Q: How does an antibody hold a surface that is greasy and strongly positive at once? The target is the DUF6647 domain-containing protein from a Candidatus Competibacteraceae bacterium, and the binder is an antibody Fv.

Target sequence: MNEIIASLMAWAVSQSGYSAPPVLPVIEYLPTQAFVEQVCPHSAQCTVRGYYADGSKTIVLDESLRELKQNRRARAMLVHEMVHYLQDRSGRWGAKTCQTWIEREREAYRAQLRYLATQGVHPTLLLMPPFNVAKCKETMAERPAGEQL

Starting antibody, heavy and light chains: VH: DVQLQESGPSLVKPSQTLSLTCSVTGDSITSLLWSWIRKFPGNRLEYMGYVLFDEITFYNPSLKSRISITRDTSKNQYYLDLNSVTTEDTATYYCANDDSDYWGQGTLVTVSA VL: DIVLTQSPATLSVTPGNSVSLSCRASQSVGDGLHWYQQKSHESPRLLIKAANKLESGIPSRFSGSGSGTDFTLSINSVETEDFGMYFCQQIEDNLATFGGGTKLEIK

The two are predicted to dock like this:
């Protein structure tokens, strides 16, 4: 088992207040083009570098983040997605609404930013998407029925 | 959109404490990081420090013993206190949010006897 | 401490021409470098995040390149509204150091 992965999960648990998971998520790395096709199919310019879909038990990262020992920002991105894994496993997040999406992202960003600060890296998100409840509701009205964000 | 506005005195005497307020508006956005930056005469920018949600701070070592950055979330306000100022602290002070995506308009503070 | 050196200090250009502004770090900052524009009597405006990510609402004539220690901000076909100060900022460490700036002025 990768000690780094276990250490990051312990951090995510400590910062989020969710119970420690009995099983760690699988971590999958994709080349950037494949990542963008899978994660951002509707975006002309995708800045997302990590992703977790509820139910998948798999965190997907861009290949450039593979070297976790050397890359403090990659570790912070993984922490962000680990919070989403914990949220999924918690069973606390019923219907997917704009409000619940925003609160879930805030929990993930908090853990990520605190990790960056403890690592001596300026805790900017670099690629923090703006989120706003009104904008999210507008976007959801335009999405296909099977995609509730 | 988020809007930030600095307020406080424009003139402070040497040895006093400079106290500034950053007021934030934008009802549906909650920021996780708040910072203060100042610009000296001569166009030099200095990152003064930040506060994350709750409690984690960083202060530029050049200011460490003199600076405090705090917040009051009930008022959507963030504060800068800089103790024991000298004329070298004369600058335009900015508050900024998150990745410095949003900046206040800046407030000039002159330290003079 | 990471020192950012911007060059040239002043750059004079005729509108319509293209320019490149340099920012050099004293040690590697990876891709952790932002570019800002500050016009007279305005607050700084973020142009480029993370070396090469153009901010929403910034004209496409602006672009950034580089990594590690050497970074470039390019402006293709400078317009009269582009004149002012340009600053780089490193965000690799908590000091978040700014460069000394480049003044872009009309020739």
């Amino acid at each position: 088992m990768n000690e780094i992965i276990a250490s990051l999960m312990a951090w995510a648990v400590s910062q989020s207040g969710y119970s420690a998971p009995p099983v760690l998520p699988v971590i999958e790395y994709l080349p950037t083009q494949a990542f963008v096709e899978q994660v951002c199919p509707h975006s002309a310019q995708c800045t997302v570098r990590g992703y977790y879909a509820d139910g998948s038990k798999t965190i997907v990262l861009d290949e450039s983040l593979r070297e976790l020992k050397q890359n403090r920002r990659a570790r912070a991105m993984l922490v962000h997605e680990m919070v989403h894994y914990l949220q999924d496993r918690s069973g606390r997040w019923g219907a997917k609404t704009c409000q619940t999406w925003i609160e879930r992202e805030r929990e993930a960003y908090r853990a990520q930013l605190r990790y960056l600060a403890t690592q001596g890296v300026h805790p900017t998100l670099l690629l923090m998407p703006p989120f706003n409840v009104a904008k999210c509701k507008e976007t959801m009205a335009e999405r296909p029925a099977g995609e509730q964000l | 959109d988020v809007q930030l506005q600095e307020s406080g005195p424009s003139l402070v005497k040497p040895s006093q404490t400079l106290s500034l307020t950053c007021s934030v508006t934008g009802d549906s956005i909650t920021s996780l990081l708040w910072s203060w930056i100042r610009k000296f005469p001569g166009n030099r920018l200095e990152y003064m420090g930040y506060v994350l949600f709750d409690e984690i701070t960083f202060y530029n070592p050049s200011l460490k013993s003199r600076i405090s950055i705090t917040r009051d979330t009930s008022k959507n306000q963030y504060y800068l206190d800089l103790n024991s100022v000298t004329t070298e602290d004369t600058a335009t002070y900015y508050c900024a949010n998150d990745d410095s995506d949003y900046w206040g308009q800046g407030t000039l503070v002159t330290v003079s006897a | 401490d990471i020192v950012l050196t911007q060059s040239p200090a002043t750059l004079s250009v005729t509108p319509g021409n293209s320019v490149s502004l340099s920012c050099r770090a004293s040690q590697s900052v990876g891709d952790g470098l932002h570019w800002y524009q500050q016009k007279s009597h305005e607050s700084p405006r973020l142009l480029i995040k993370a070396a090469n990510k153009l901010e929403s609402g910034i004209p496409s004539r602006f672009s950034g390149s580089g990594s590690g220690t050497d970074f470039t901000l390019s402006i293709n076909s400078v317009e009269t509204e582009d004149f002012g100060m340009y600053f780089c900022q490193q965000i690799e460490d908590n000091l978040a150091t700014f460069g000394g700036g480049t003044k872009l002025e009309i020739k």

What does the site ask for?

A: Target helices present Arg72, Arg73, Arg106, Arg110 and Arg114 around Tyr109 and Leu113. Beside them runs a loop with His122, Pro123, Thr124 and Leu125 to Leu127. A binder must cover the greasy parts without leaving the arginines unanswered. In the starting model, heavy Leu32, Leu52 and Phe53 lie over the helices, heavy Tyr50 meets His122 and Pro123, and light Glu92 forms salt bridges with Arg72 and Arg73. Residues marked heavy or light are the antibody's, numbered straight along each chain; the others are the target's. The structures, and every binding effect described here, are computed predictions, not measurements.

Q: Start in CDR-L3 with light p.Ile91Val/light p.Asn94Gln. Ile91 touches target Thr124 and its backbone hydrogen-bonds to Arg73; Asn94 only grazes the loop around Gly120. Is this pair harmful or helpful?

A: Helpful, apparently: the variant is predicted to bind better, so both replacements enter the parent. Val91 keeps its old contacts and adds His122. Gln94 pairs backbone to backbone with Gly120, and its side chain hydrogen-bonds to the backbone of Ala117. The longer amide probably reaches the target more easily than Asn, though the pair shares the credit.

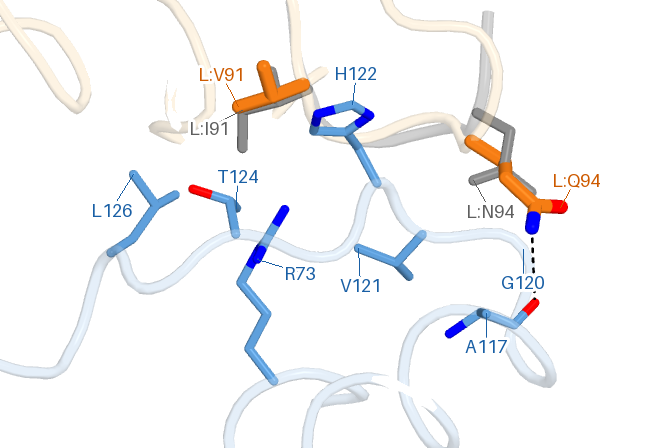
Light p.Ile91Val and p.Asn94Gln near target residues Arg73, Ala117, Gly120, Val121, His122, Thr124 and Leu126, with the old side chains gray, the new ones orange and the target blue. Here and below, any dashes link polar atoms that lie close in one sampled model; the discussion ignores those that don't recur across predictions.

Q: Next, heavy p.Ile29Ser/heavy p.Asp99Asn/light p.Ala96Pro. Ile29, in CDR-H1, rests on target Ile102 and Arg106, with a backbone hydrogen bond to Arg106. Asp99, in CDR-H3, hydrogen-bonds to Thr124. Ala96, in CDR-L3, touches His122. Rate it: helps, hurts, or neutral?

A: Helps, by prediction, and all three replacements join the parent. Ser29 keeps only the backbone bond to Arg106, Asn99 moves onto Leu125, and Pro96 stays against His122. Nearby, heavy Thr30 gains a hydrogen bond to the backbone of Phe131, and heavy Leu32 reaches that ring. Those gains may outweigh the lost contacts, but no single replacement can be credited.

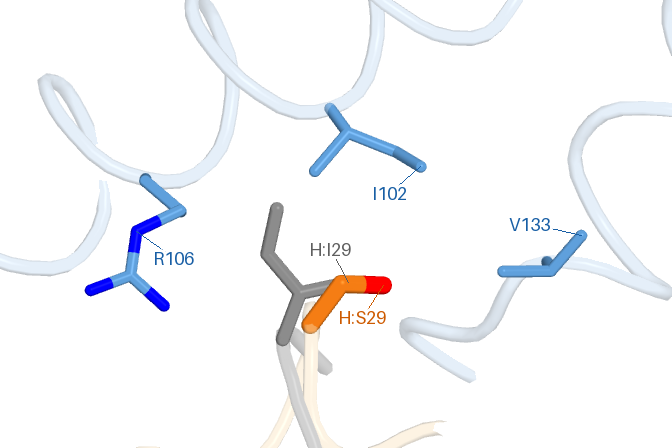
Heavy p.Ile29Ser beside target residues Ile102, Arg106 and Val133.

Q: On that parent, try heavy p.Asp27Glu/heavy p.Phe53Trp. Asp27, in CDR-H1, brushes target Val133; Phe53, in CDR-H2, lies on Tyr109 and Arg110. Categorise it: affinity-enhancing, affinity-reducing, or affinity-neutral.

A: Affinity-reducing, by a large predicted margin, so the parent stands. Glu27 has no lasting contact, and Trp53 keeps Arg110 but leaves Tyr109. Heavy Leu52 also loses Leu113, while heavy Asp54 gains a salt bridge with Arg114. Trp is probably too bulky to sit as Phe does.

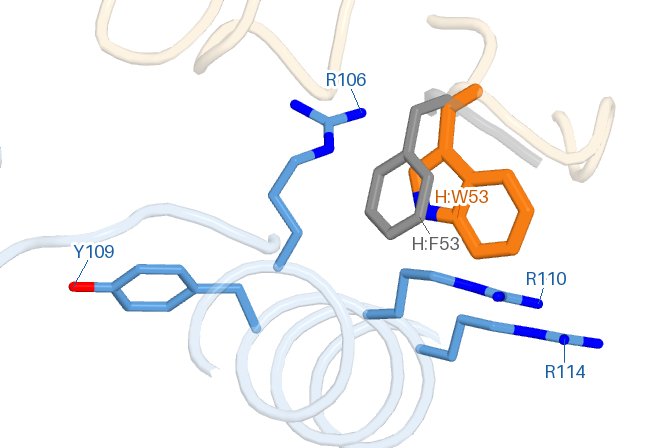
Heavy p.Phe53Trp with target residues Arg106, Tyr109, Arg110 and Arg114.

Q: Consider heavy p.Leu32Val/heavy p.Asp101Gly/light p.Asp93Pro. Leu32, in CDR-H1, reaches target Arg106, Tyr109, Leu113, Leu125 and Phe131. Asp101, in CDR-H3, lies on Leu126, and Asp93, in CDR-L3, pairs with His122 through the backbone. Can you tell me whether predicted binding gets worse or better?

A: Worse, most likely, and the predicted drop is large; the parent is unchanged. Val32 merely grazes Arg106 and Leu113, Gly101 touches nothing steadily, and Pro93 loses the backbone pairing. The shorter Val side chain probably cannot fill the space Leu did, but three changes share the blame.

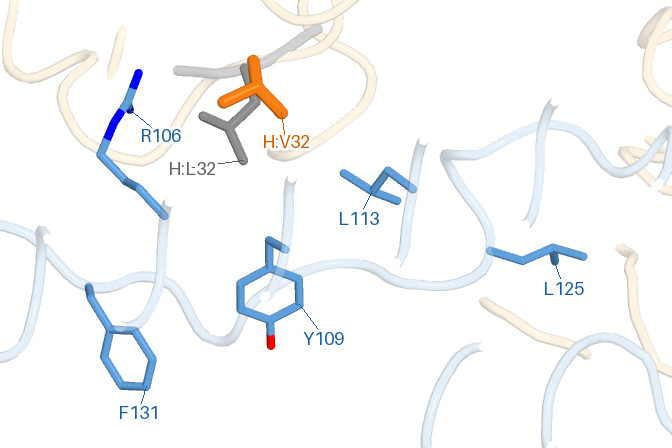
Heavy p.Leu32Val with target residues Arg106, Tyr109, Leu113, Leu125 and Phe131.

Q: What about heavy p.Ser29Arg/heavy p.Leu32Phe, both in CDR-H1? Ser29 holds target Arg106 through its backbone, and Leu32 has the broad greasy contact just described. Is it harmful or helpful?

A: Harmful, apparently, with a much weaker interface predicted, so neither is kept. Arg29 retains the backbone bond and adds a hydrogen bond to Gln99. Phe32 finds Leu127 but gives up Leu125 and Phe131. One likely problem is that Arg29 brings positive charge to a site already rich in it.

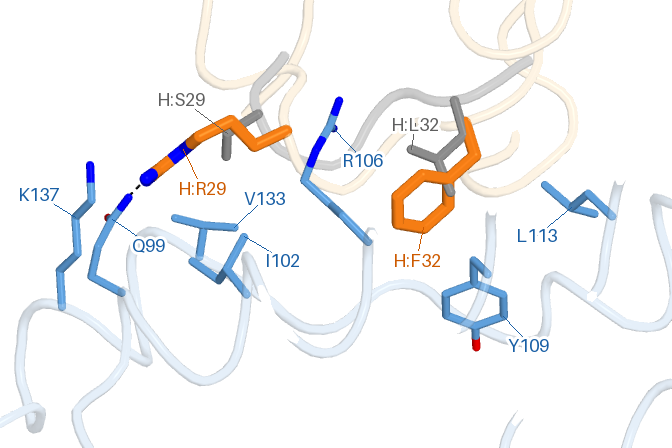
Heavy p.Ser29Arg and p.Leu32Phe near target residues Gln99, Ile102, Arg106, Tyr109, Leu113, Val133 and Lys137.

Q: Now heavy p.Phe53Leu/heavy p.Asp101Gly/light p.Pro96Asn. In the parent, Phe53 covers target Tyr109 and Arg110, Asp101 meets Leu126, and Pro96 meets His122. Helps, hurts, or neutral?

A: Hurts, according to the prediction, and the parent remains. Leu53 touches Arg110 and Arg114 but not Tyr109, Gly101 hardly reaches Leu126, and Asn96 gains a hydrogen bond to His122. Leu lacks the aromatic ring that Phe lays against Tyr109, a plausible part of the loss.

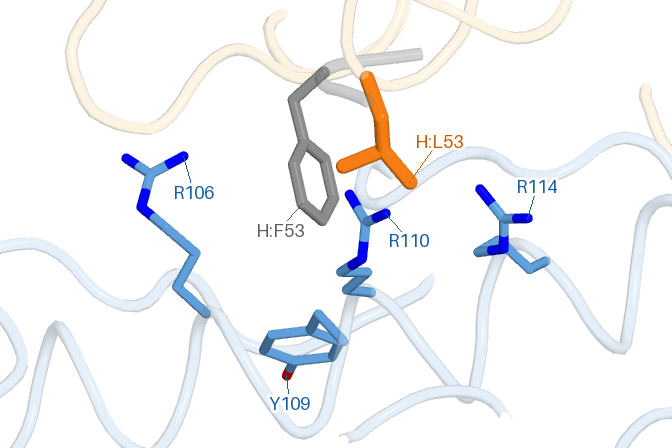
Heavy p.Phe53Leu with target residues Arg106, Tyr109, Arg110 and Arg114.

Q: Take heavy p.Thr30Ser/light p.Gln94Glu. Thr30, in CDR-H1, touches target Ile102, Phe131 and Asn132, and its side chain bonds to the backbone of Phe131. Gln94 pairs with Gly120 through the backbone. Affinity-enhancing, affinity-reducing, or affinity-neutral?

A: Affinity-reducing, by prediction; neither replacement is adopted. Ser30 keeps only Phe131, while Glu94 holds Gly120 as before. Heavy Asn99 even gains hydrogen bonds to Thr124 and the backbone of Leu125. Ser lacks Thr's methyl group, which may explain the thinner contact at position 30.

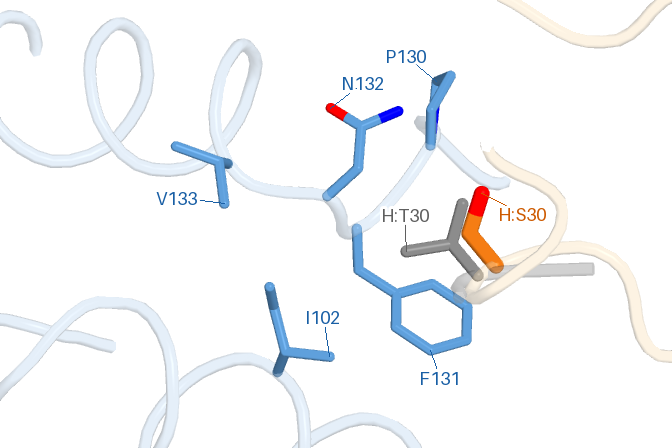
Heavy p.Thr30Ser near target residues Ile102, Pro130, Phe131, Asn132 and Val133.

Q: Would heavy p.Asp101Leu/light p.Glu92Met make predicted binding worse or better? Asp101 rests on target Leu126, and Glu92, in CDR-L3, makes salt bridges with Arg72 and Arg73.

A: Worse, most likely, by a wide predicted margin, and the parent is kept. Leu101 finds no steady partner, Met92 only skims the two arginines, and the whole antibody settles differently. Uncharged Met cannot form Glu's salt bridges, which probably matters here.

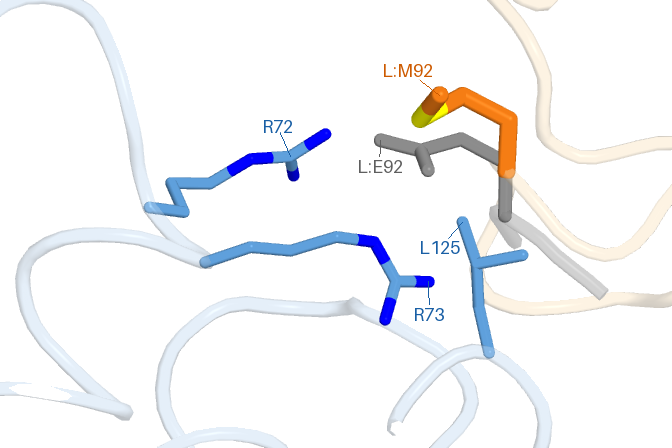
Light p.Glu92Met with target residues Arg72, Arg73 and Leu125.

Q: With arginines so close, consider heavy p.Asp27Leu/heavy p.Phe53Glu. Asp27 brushes target Val133; Phe53 lies on Tyr109 and Arg110. Is the variant harmful or helpful?

A: Harmful, apparently, and strongly so in the prediction; the parent is retained. Leu27 touches Asn132, and Glu53 makes salt bridges with Arg106 and Arg110. Yet the antibody shifts, and heavy Thr30 leaves Phe131 and Asn132. The new charge pairs probably do not repay the loss of Phe's greasy, aromatic surface.

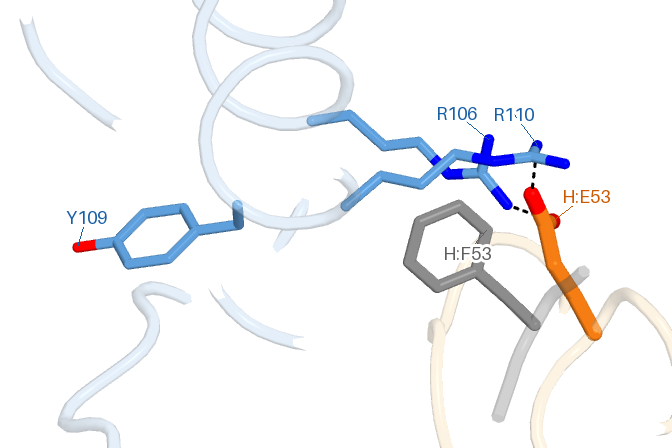
Heavy p.Phe53Glu with target residues Arg106, Tyr109 and Arg110.

Q: Rate heavy p.Tyr50Ile/heavy p.Asp101Met/light p.Gln94Glu. Tyr50, in CDR-H2, covers target His122 and Pro123; Asp101 meets Leu126; Gln94 pairs with Gly120.

A: Hurts, with a large predicted loss, so nothing carries over. Ile50 still touches His122 and Pro123, Met101 turns to Pro130, and Glu94 loses its backbone pairing. The binding position moves, costing heavy Leu32 its contact with Leu125 and heavy Leu52 its contact with Leu113. These contacts do not show which replacement starts the shift.

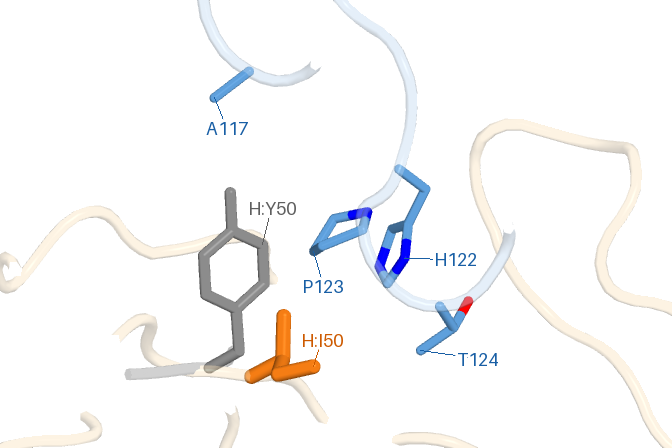
Heavy p.Tyr50Ile near target residues Ala117, His122, Pro123 and Thr124.

Q: Categorise heavy p.Asp54Glu/heavy p.Asp98Asn. Asp54, in CDR-H2, has no steady target contact, whereas Asp98, in CDR-H3, hydrogen-bonds to target His122 and Thr124.

A: Affinity-reducing, and severely, in the prediction; the parent stays. Glu54 is as idle as Asp54, while Asn98 just brushes Thr124 and makes neither hydrogen bond. Heavy Leu32 and Asn99 both leave Leu125. Losing the negative charge at position 98 may weaken the hold on the loop.

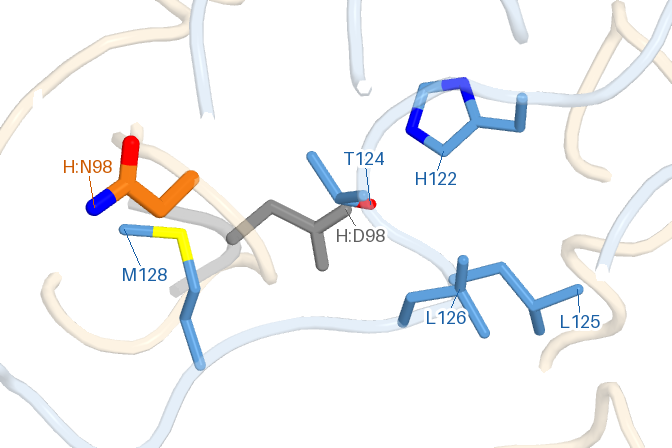
Heavy p.Asp98Asn with target residues His122, Thr124, Leu125, Leu126 and Met128.

Q: Does predicted binding get worse or better with heavy p.Tyr50Ile/heavy p.Ile56Asp/light p.Glu92Leu? Tyr50 covers target His122 and Pro123, Ile56 in CDR-H2 rests on Arg114, and Glu92 bridges Arg72 and Arg73.

A: Worse, most likely, and by a great deal; the parent is untouched. The model cannot place this variant reliably, so there are no new contacts to interpret. One reasonable inference is that Leu92, being uncharged, cannot replace Glu's salt bridges.

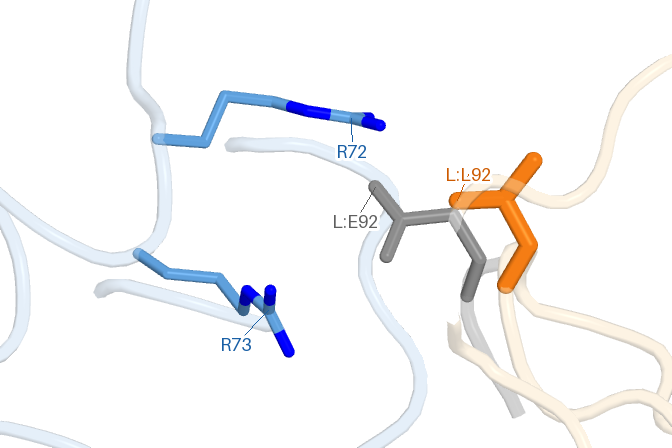
Light p.Glu92Leu with target residues Arg72 and Arg73.

Q: Is heavy p.Ser31Pro/light p.His34Pro harmful or helpful? Ser31, in CDR-H1, grazes target Arg106, and His34, in CDR-L1, lies on Leu126 and Leu127.

A: Harmful, apparently, with a steep predicted decline, so the parent holds. Neither proline keeps a steady contact. Heavy Ser29 loses its backbone bond to Arg106, though Thr30 makes one instead while leaving Phe131. Pro34 is smaller than His, which probably uncovers the two leucines.

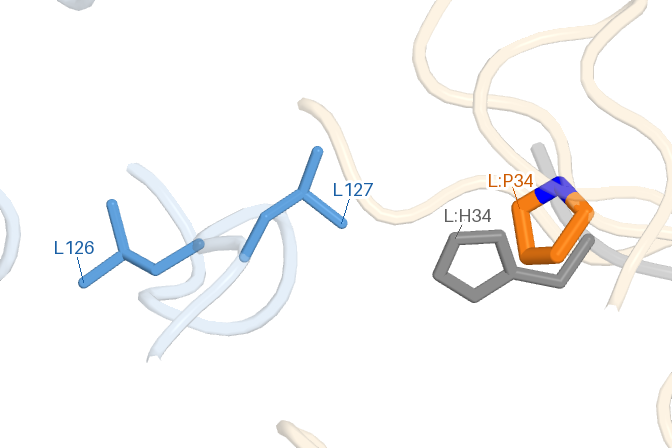
Light p.His34Pro with target residues Leu126 and Leu127.

Q: Rate heavy p.Ile56Ser/light p.Gln94Asn. Ile56 rests on target Arg114, and Gln94 pairs with Gly120 through the backbone.

A: Hurts, and the predicted loss is large; both replacements are dropped. Ser56 touches nothing steadily, whereas Asn94 keeps Gly120 and adds Val121. Heavy Asp54 gains a salt bridge with Arg114, but heavy Leu32 and Asn99 lose Leu125. Ser is probably too small to cover Arg114 as Ile does.

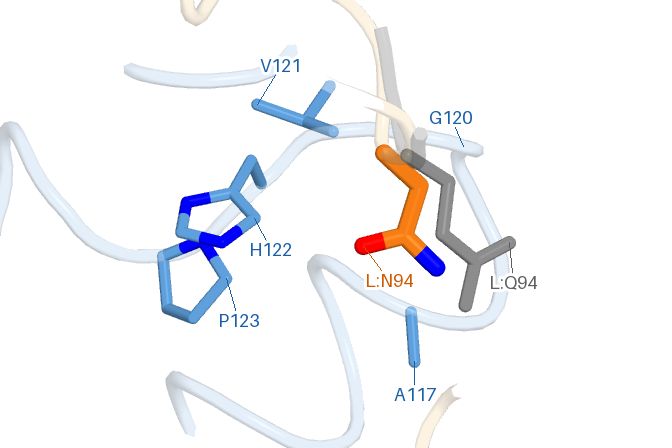
Light p.Gln94Asn near target residues Ala117, Gly120, Val121, His122 and Pro123.

Q: Categorise heavy p.Asp27Tyr/heavy p.Leu32Pro/heavy p.Asp54Tyr. Asp27 brushes target Val133, Leu32 spans the greasy patch from Tyr109 to Phe131, and Asp54 is free of steady contact.

A: Affinity-reducing, with a very large predicted effect, so the parent survives. Tyr54 finds Arg106 and Arg110, including a hydrogen bond to the backbone of Arg106, but Tyr27 holds nothing. Pro32 touches only Met128, and the antibody moves. Pro offers less greasy surface than Leu, a likely contributor.

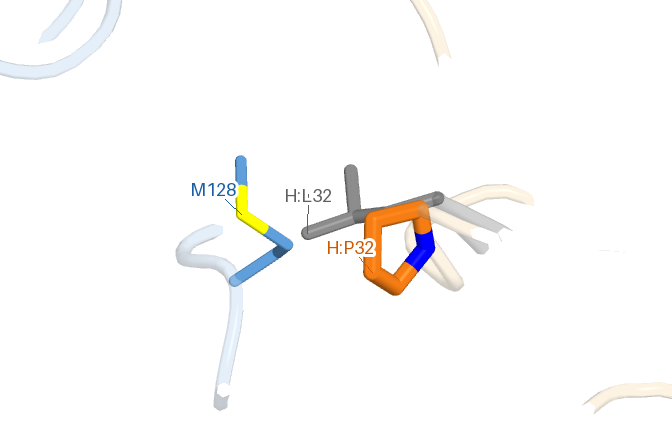
Heavy p.Leu32Pro near target residue Met128, with the old binder laid onto the new pose.

Q: Is heavy p.Ile56Phe/light p.Asp93Trp/light p.Pro96Asp predicted to be a worse binder or a better one? Ile56 rests on target Arg114, Asp93 pairs with His122 through the backbone, and Pro96 also touches His122.

A: Worse, most likely; that is the prediction, and the parent is kept. Phe56 reaches Arg114 and Ala117, Trp93 turns to Arg72, and Asp96 hydrogen-bonds to His122. However, the backbone pairing at 93 goes, heavy Leu33 leaves Pro123, and light Val91 leaves His122. Bulky Trp may disturb the loop's fit.

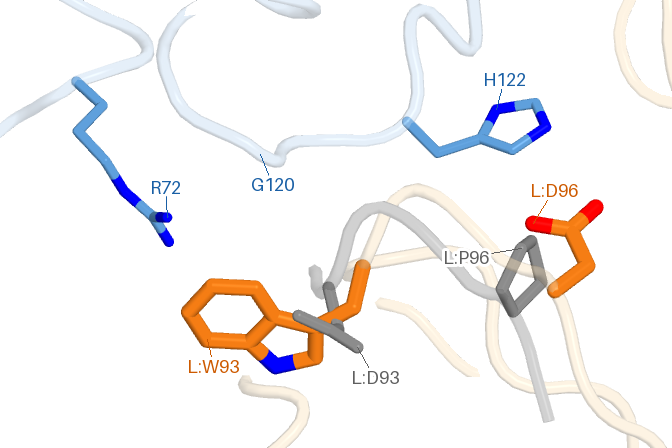
Light p.Asp93Trp and p.Pro96Asp with target residues Arg72, Gly120 and His122.

Q: Consider heavy p.Asp27Thr/heavy p.Ser29Arg. Asp27 grazes target Val133, and Ser29 holds Arg106 through its backbone. Is it harmful or helpful?

A: Harmful, apparently, by a large predicted margin, and the parent stays as it is. Neither new residue has a steady contact, and light Asp93 loses its pairing with His122. Arg29 again adds positive charge near Arg106, which probably counts against it.

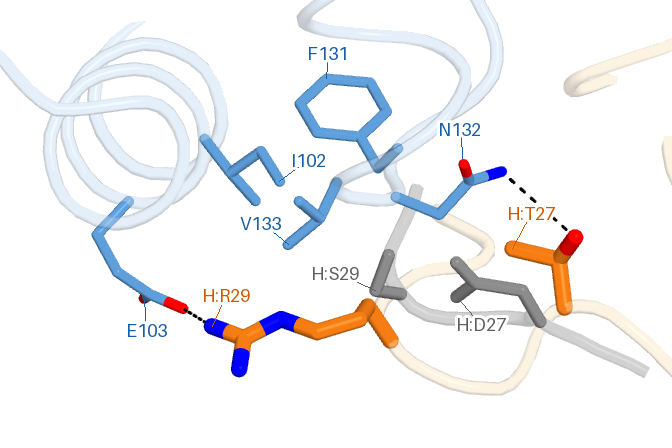
Heavy p.Asp27Thr and p.Ser29Arg near target residues Ile102, Glu103, Phe131, Asn132 and Val133.

Q: So which design is best overall?

A: The parent carrying heavy Ser29 and Asn99 with light Val91, Gln94 and Pro96. It is predicted to bind far better than the starting antibody.

Best design, heavy and light chains: VH: DVQLQESGPSLVKPSQTLSLTCSVTGDSSTSLLWSWIRKFPGNRLEYMGYVLFDEITFYNPSLKSRISITRDTSKNQYYLDLNSVTTEDTATYYCANDNSDYWGQGTLVTVSA VL: DIVLTQSPATLSVTPGNSVSLSCRASQSVGDGLHWYQQKSHESPRLLIKAANKLESGIPSRFSGSGSGTDFTLSINSVETEDFGMYFCQQVEDQLPTFGGGTKLEIK

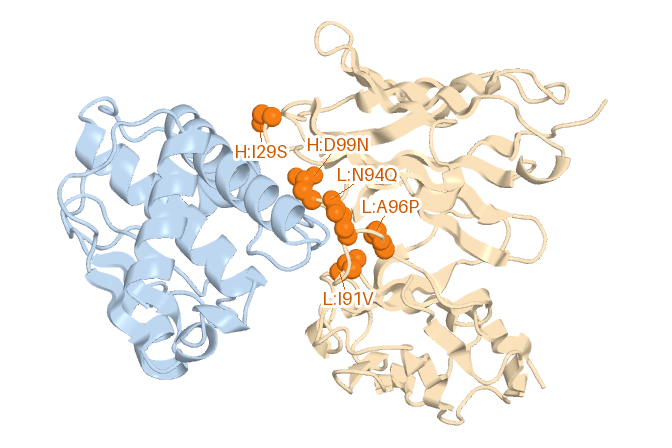
The whole final complex, with the target pale blue, the binder pale orange, and the side chains that differ from the start as orange spheres.

Q: What does this target want from a binder?

A: Every variant combines replacements, so these are leanings, not isolated effects. The predictions favor Leu at heavy 32, spread over Tyr109, Leu113, Leu125 and Phe131; Val, Phe and Pro all appear in losing variants. They favor Phe at heavy 53, since Trp, Leu and Glu each lose contact with Tyr109. At heavy 56, a greasy, mid-sized Ile suits Arg114 better than Ser, Asp or Phe appear to.

Negative charge seems useful where it has a partner: light Glu92 with Arg72 and Arg73, and heavy Asp98 with His122 and Thr124. Charge alone is not enough, as Glu53 shows. At heavy 29, small Ser is favored and Arg is best avoided. Heavy Thr30 is worth keeping for Phe131, as are heavy Tyr50 for His122 and Pro123 and light His34 for Leu126 and Leu127.

Along CDR-L3, Val91, Asp93, Gln94 and Pro96 together hold the loop, largely through backbone bonds, so bulky Trp or rigid Pro at 93 looks risky. Heavy Asp27 and Asp101 are less clear: their contacts are slight or few, yet every variant replacing them is predicted to be worse, always alongside other changes.